Engineer: How does an antibody grip a site that pairs a greasy helix face with acidic loops, where burying one can mean stripping water from the other? The target is the Activator of Hsp90 ATPase homologue 1/2-like C-terminal domain-containing protein from Pelagibacterium.

Target sequence: MSDQGEHSITLSRTIDAPADELFAAWTDPALLEQWQAEQVEFEPFEGGKFRFETTDADEPGVSHVISGTIASYEQDCKLVELWHMEGEGSEHDSTLIVTFAPVDQARTEITIVEIAEAHADAESRIFSIEAWHEALNELAELLE

Starting antibody Fv: VH: QITLKESGPTLVKPTQTLTLTCTFSGFSLSTLGVGISWIRQPPGKALEWLASILWNGLKAYNPSLKSRLTVTKDTSKNQVVLTMTNMDPVDTATYYCARKEGQDKDYWGQGTLVTVSS VL: DIQMTQSPSSLSTSVGDRVTITCRASQDDISYMAWYQQKPGKAPKLLIYDTSKLVSGVASRFSGSGSGTDFTFTISSLQPEDVATYFCQQYQEMMLTFGQGTKLEIK

Modelled complex:
């Protein structure tokens, strides 16, 4: 996968939680509000809509809003989300593919693939990988 | 024309907090993929990355210095601010702000020498 | 973190000579390596990106190569204006790291 790999990032991590609990943390608005965003709307089914809103830490009155559609929903196994950053053109859209593979009954390997035109830029890939690592740290603290 | 300029104190006493401002022109930090990095260079030594901030508000810090660093932005003023607490003489360096455009272009400020001395 | 070990630390040679500077990374599979030139009192200037790609407007006597852990920067024929410190930088991962630099002088 030569040229197409430059538009995506992939990261994996083993989290000490069962797959069903980890999947719930990605699909329950109350849990999402503890690690993903400050305000969450999330319809947990294929074709469902979601909205993540977080206020800017530096600029009062500015919010960052991600909205989107669930393109694929496989209970406890796989989630595909189509992300749109509100206020931006569609060239800033991304596709997020999340898989949950049990390592055993107490541990799950989560794999995140994010596909975006921005990932053609190496610094954008680096920052996105770091941002996901930090989010997964928050998620692990929530669940472990 | 893209330009960046660092401003702030040039002399700081040990234990004080350093605040540096990067003021830039020719681009907006609200533009997709744009980021500003803070990098320092002690006299005669290697460059050391300190922190970066992206257009979407994501921030990254050098792990060895993370507890001492804060980076913030003000997009309307075209400014990024670095704060570094508990300064020590070993922190004496030239501090740069920089921006990359893609992989093949970079833009650096002229740098500001900060001396940490009693 | 990916540490960069650069050699030599200084180099003195003649106009027209071929100059070779190396960086070794502490981790394998590095693809995103840059080379900078820095003159005294000035900010660094990017010459080479993505290991071997020349920045537009940079003289063709500059080149880069390498793979894995070993990376090389070359000046094919040293010119007087090339007196500077040169250093590598990896941007493969978040902790951006730089080589210590090689001070290049003319005999």

Analyst: All structures and binding outcomes here are computed, not measured. Numbering is sequential along each chain, and residues without a heavy-chain or light-chain label are the target's. At the start, CDR-H2 and CDR-L3 cover the helix around I126 and F127, while heavy-chain lysines pair with D56, D58 and E59.

Engineer: What happens with heavy-chain K59->V plus light-chain M94->V? The lysine forms a salt bridge with D58, and the methionine rests on I126, F127 and E130.

Analyst: This mutant is predicted to diminish binding sharply, and it has no reliable pose. Losing the charge pair or shortening the helix contact could each be responsible.

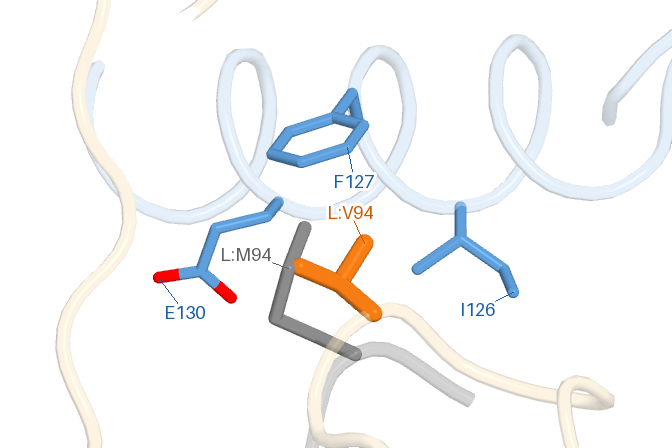
Light-chain M94->V beside I126, F127 and E130, with the old side chain gray, the new one orange and target residues blue. Here and below, any dashes link polar atoms that lie close in one sampled model; the text counts only contacts that most of the models share.

Engineer: And light-chain Y91->S, where the ring lies against A122?

Analyst: Predicted binding is greatly diminished. No dependable pose emerges, but serine is probably too small to cover that alanine as the ring does.

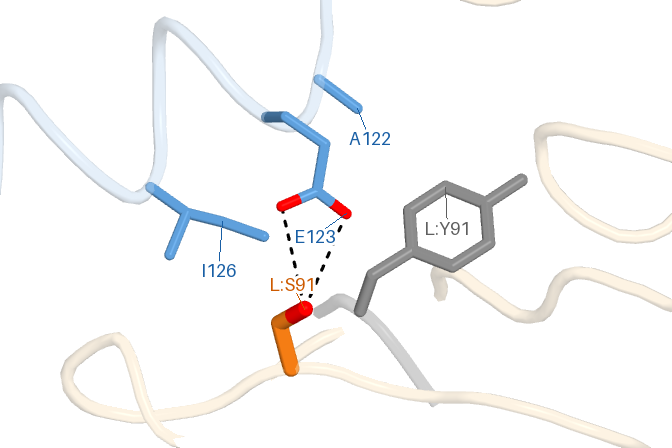
Light-chain Y91->S near target A122, E123 and I126.

Engineer: What about light-chain M94->F, at the contact with I126, F127 and E130?

Analyst: It is predicted to boost binding, making this the best design so far. Phenylalanine keeps the same partners, and heavy-chain W49 now meets F127 too. A broad, rigid ring likely fits this hydrophobic patch better than a flexible chain.

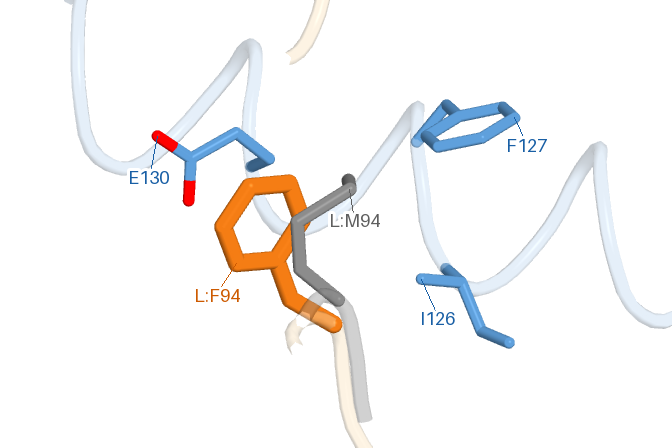
Light-chain M94->F with target I126, F127 and E130.

Engineer: Building on that, how does heavy-chain L54->R fare? The leucine touches F127.

Analyst: The replacement is predicted to diminish binding. Arginine still reaches F127 and light-chain L96 picks up I126, but heavy-chain W49 and light-chain F94 both lose F127. A long, charged side chain may unsettle the nonpolar cluster there.

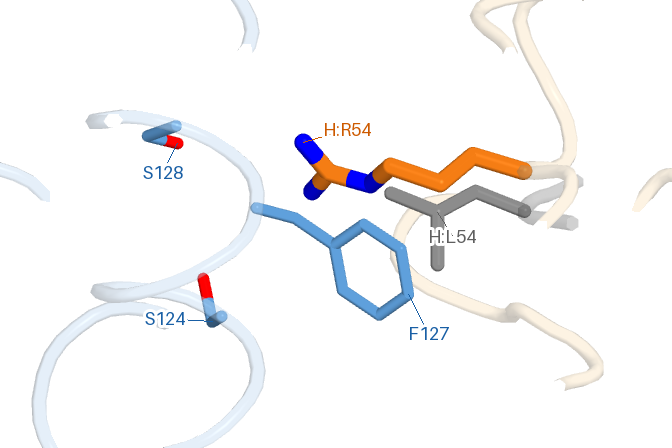
Heavy-chain L54->R near target S124, F127 and S128.

Engineer: Suppose that same F127 contact gets heavy-chain L54->Y?

Analyst: Predicted binding is about unchanged, so leucine stays. The pose shifts, with tyrosine touching F127 and E130. Heavy-chain L32, W55 and N56 gain E88, F127 and H64 respectively, while heavy-chain W49, S52 and A60 lose F127. The gains and losses seem to cancel.

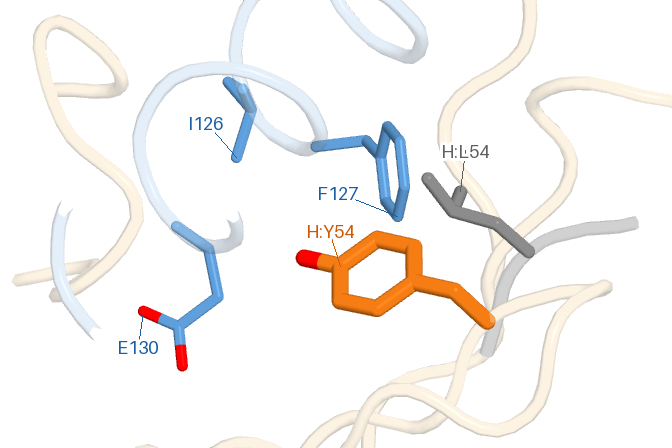
Heavy-chain L54->Y beside target I126, F127 and E130.

Engineer: What does heavy-chain K59->D do, at the salt bridge to D58?

Analyst: It is predicted to diminish binding severely. The complex cannot be placed with confidence, plausibly because an attraction becomes a repulsion between carboxylates.

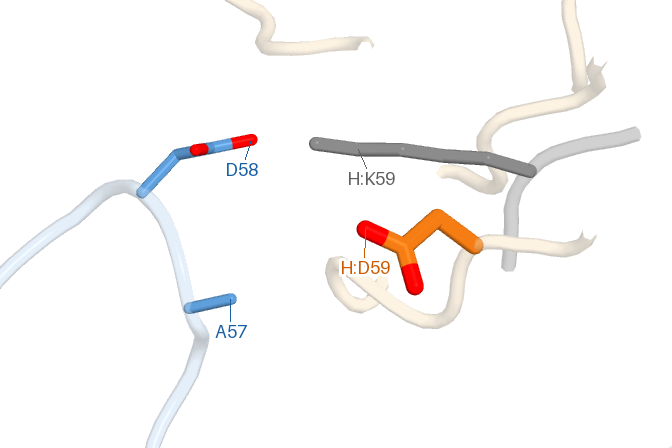
Heavy-chain K59->D with target A57 and D58.

Engineer: How about light-chain T51->F with light-chain E93->V? The threonine has no consistent target contact, and the glutamate only grazes I126.

Analyst: Together they are predicted to diminish binding greatly, leaving no trustworthy pose. Such sparse original contacts explain neither the loss nor which replacement causes it.

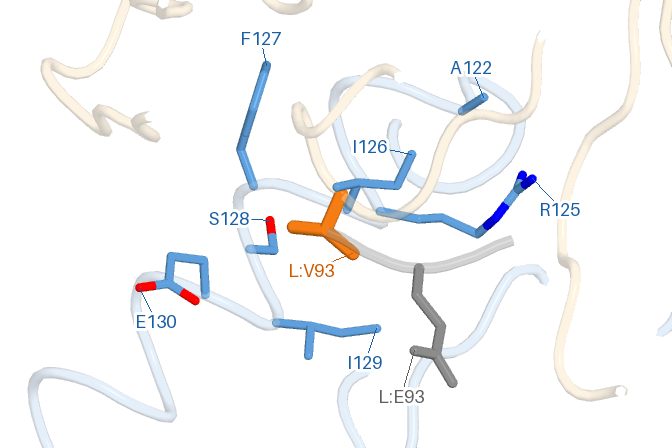
Light-chain E93->V near target residues including R125, I126 and E130.

Engineer: And heavy-chain K59->I, putting a hydrophobic side chain in place of D58's partner?

Analyst: Binding is expected to be much diminished, with no settled pose. Isoleucine adds no negative charge, so repulsion cannot explain every result here. The likely common cause is the missing lysine salt bridge.

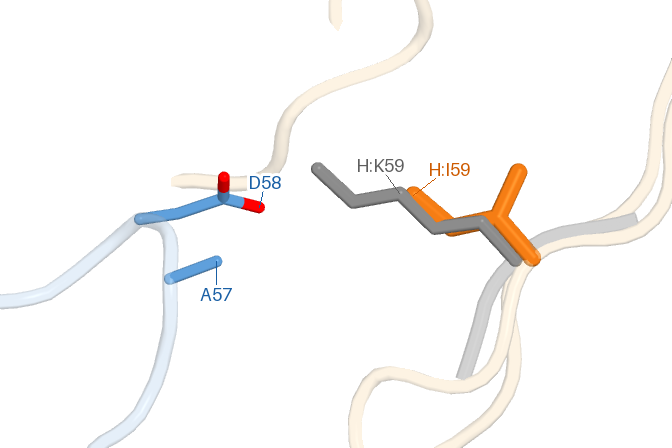
Heavy-chain K59->I beside target A57 and D58.

Engineer: Heavy-chain L32 leans on H92. What comes of heavy-chain L32->S?

Analyst: Predicted binding holds roughly level, and the leucine is retained. Serine still touches H92 and hydrogen bonds to E88, which heavy-chain W55 now contacts too. The polar bond may make up for the lost hydrophobic surface.

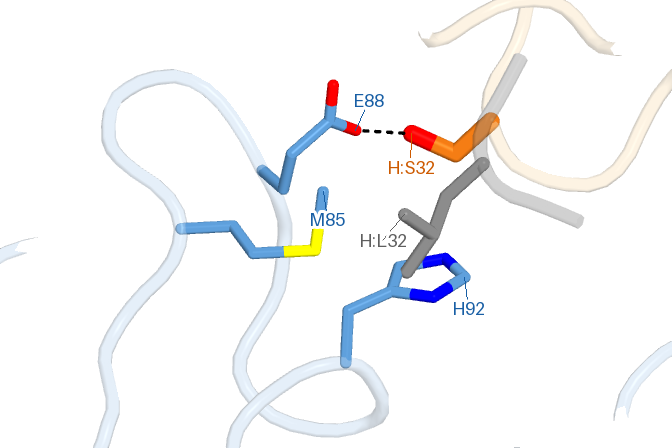
Heavy-chain L32->S with target M85, E88 and H92.

Engineer: What of heavy-chain Q103->N plus light-chain S31->K? The glutamine sits against A122, and the serine has no regular target partner.

Analyst: This mutant is predicted to boost binding, so both replacements join light-chain F94 in the best design so far. Asparagine only brushes D121 and A122, lysine makes no lasting contact, and heavy-chain T75 gains packing against E59. Extra positive charge might suit this acidic target, but the contacts give no clear explanation, and neither replacement can be credited alone.

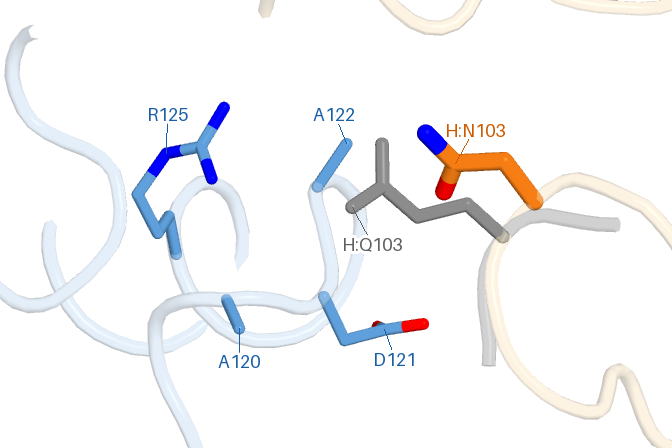
Heavy-chain Q103->N near target A120, D121, A122 and R125.

Engineer: From there, what about light-chain Y32->A with light-chain Q92->L? The tyrosine hydrogen bonds to R125, and the glutamine skims I126.

Analyst: The prediction is for steeply diminished binding, without a reliable pose. Removing the ring and hydroxyl beside R125 is a plausible cause, though the leucine may contribute.

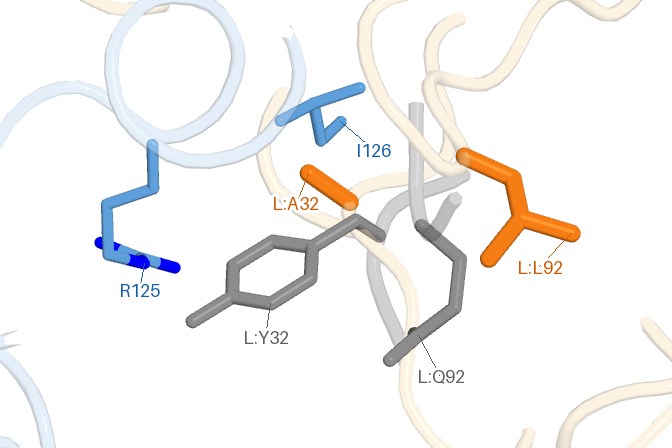
Light-chain Y32->A and Q92->L with target R125 and I126.

Engineer: And light-chain Q92->K with light-chain F94->Q? That changes the faint I126 contact and the ring on I126, F127 and E130.

Analyst: The pair is predicted to diminish binding heavily. In a shifted pose, the lysine has no stable partner, and the new glutamine keeps F127 and E130 but misses I126. Light-chain Y91 and E93 gain I126 and E130 respectively. However, heavy-chain W49 loses F127, heavy-chain W55 loses H92, and heavy-chain K66 loses a salt bridge to E134. A polar amide probably covers the helix poorly, although its effect is not isolated.

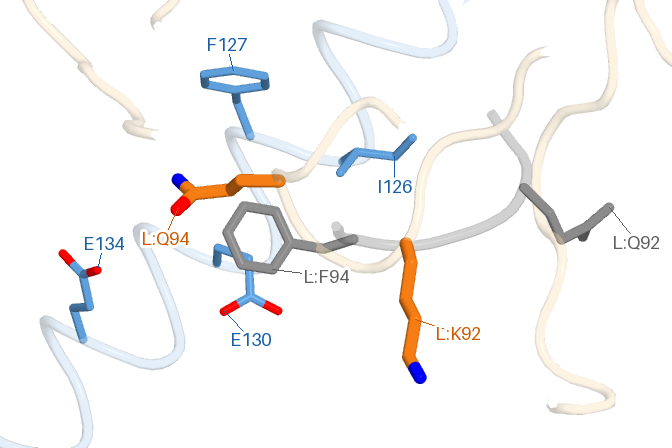
Light-chain F94->Q and Q92->K near target I126, F127, E130 and E134.

Engineer: What if light-chain F94->H alone offers I126, F127 and E130 a different ring?

Analyst: That is predicted to diminish binding by a wide margin. Histidine makes only glancing contact with I126, I129 and E130. Heavy-chain W49 loses F127, and heavy-chain T75 loses its packing against E59. The patch appears to need phenylalanine's size and hydrophobicity more than just a ring.

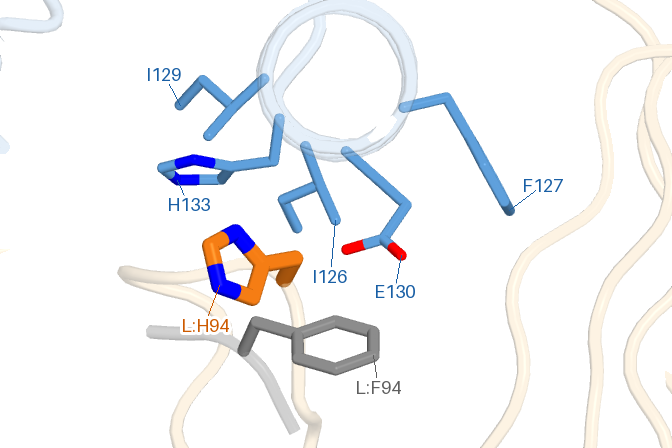
Light-chain F94->H among target I126, F127, I129, E130 and H133.

Engineer: How does heavy-chain N103->Y do? The asparagine lightly touches D121 and A122.

Analyst: Modelled binding is drastically diminished, and no convincing pose remains. Tyrosine may be too bulky for a spot that accepts glutamine or asparagine.

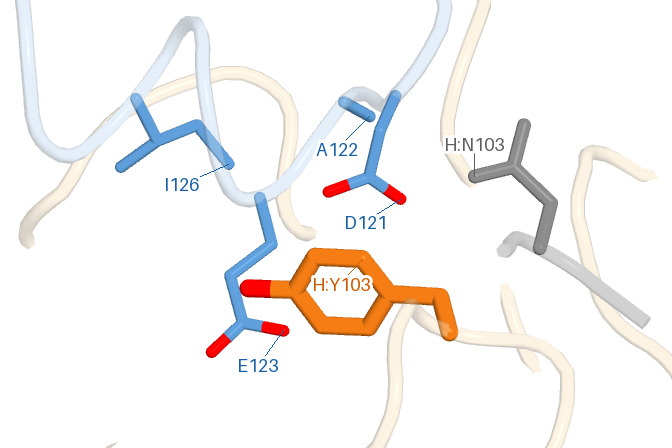
Heavy-chain N103->Y near target D121, A122, E123 and I126.

Engineer: And light-chain M95->P, where the methionine has no persistent target contact?

Analyst: This replacement is predicted to boost binding and is kept. Proline makes no steady contact either. Elsewhere, heavy-chain L54 gains E123, heavy-chain N56 gains H64, and heavy-chain N103 hydrogen bonds to the A120 backbone. Heavy-chain W49, W55 and K66 lose their respective contacts with F127, H92 and E134. Proline may act indirectly, stiffening CDR-L3 beside light-chain F94.

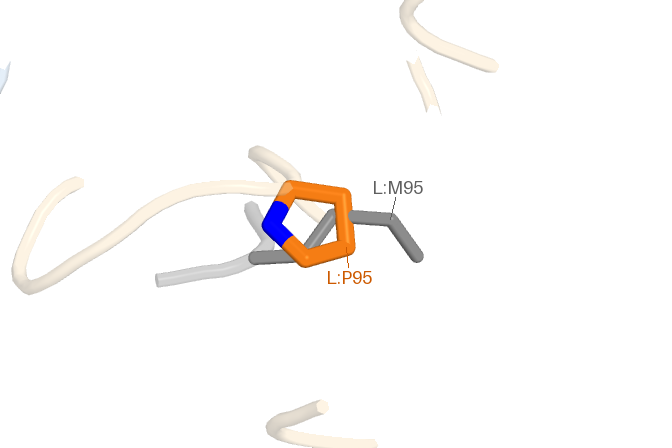
Light-chain M95->P, with no target residue close enough to be drawn.

Engineer: Which design comes out best overall?

Analyst: The one combining heavy-chain Q103->N with light-chain S31->K, M94->F and M95->P. Together these are predicted to boost binding greatly over the start, and the interface is modelled with confidence.

Its sequence: VH: QITLKESGPTLVKPTQTLTLTCTFSGFSLSTLGVGISWIRQPPGKALEWLASILWNGLKAYNPSLKSRLTVTKDTSKNQVVLTMTNMDPVDTATYYCARKEGNDKDYWGQGTLVTVSS VL: DIQMTQSPSSLSTSVGDRVTITCRASQDDIKYMAWYQQKPGKAPKLLIYDTSKLVSGVASRFSGSGSGTDFTFTISSLQPEDVATYFCQQYQEFPLTFGQGTKLEIK

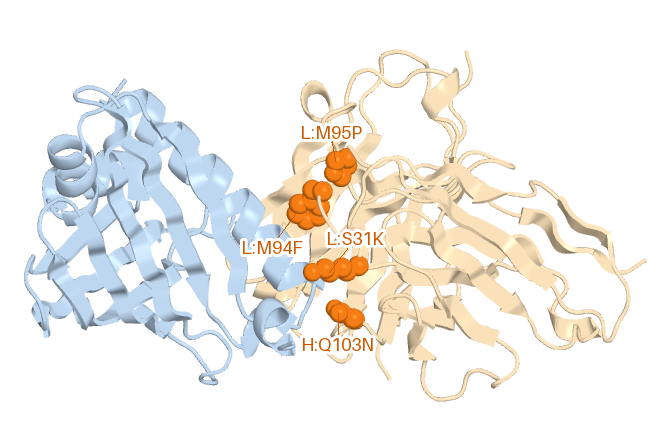
The whole final complex, with the target pale blue, the binder pale orange and side chains that differ from the start as orange spheres.

Engineer: So what does this target want from a binder?

Analyst: The predictions favor hydrophobic cover over I126 and F127, with phenylalanine at light-chain 94 and support from heavy-chain L54, L58 and A60. At the acidic loop they favor heavy-chain K59 opposite D58. Heavy-chain K73 also pairs with D56 and E59, though no mutant tests it.

Near the start of the helix, they favor keeping light-chain Y91 on A122, probably light-chain Y32 on R125, and a modest amide at heavy-chain 103. Proline suits light-chain 95 despite lacking a target partner. There is some freedom at heavy-chain 32, which tolerates serine, and at heavy-chain 54, which tolerates tyrosine.

They argue against removing the positive charge at heavy-chain 59, putting arginine at heavy-chain 54, placing a bulky ring at heavy-chain 103, or trading the rings at light-chain 91 and 94 for smaller, more polar side chains.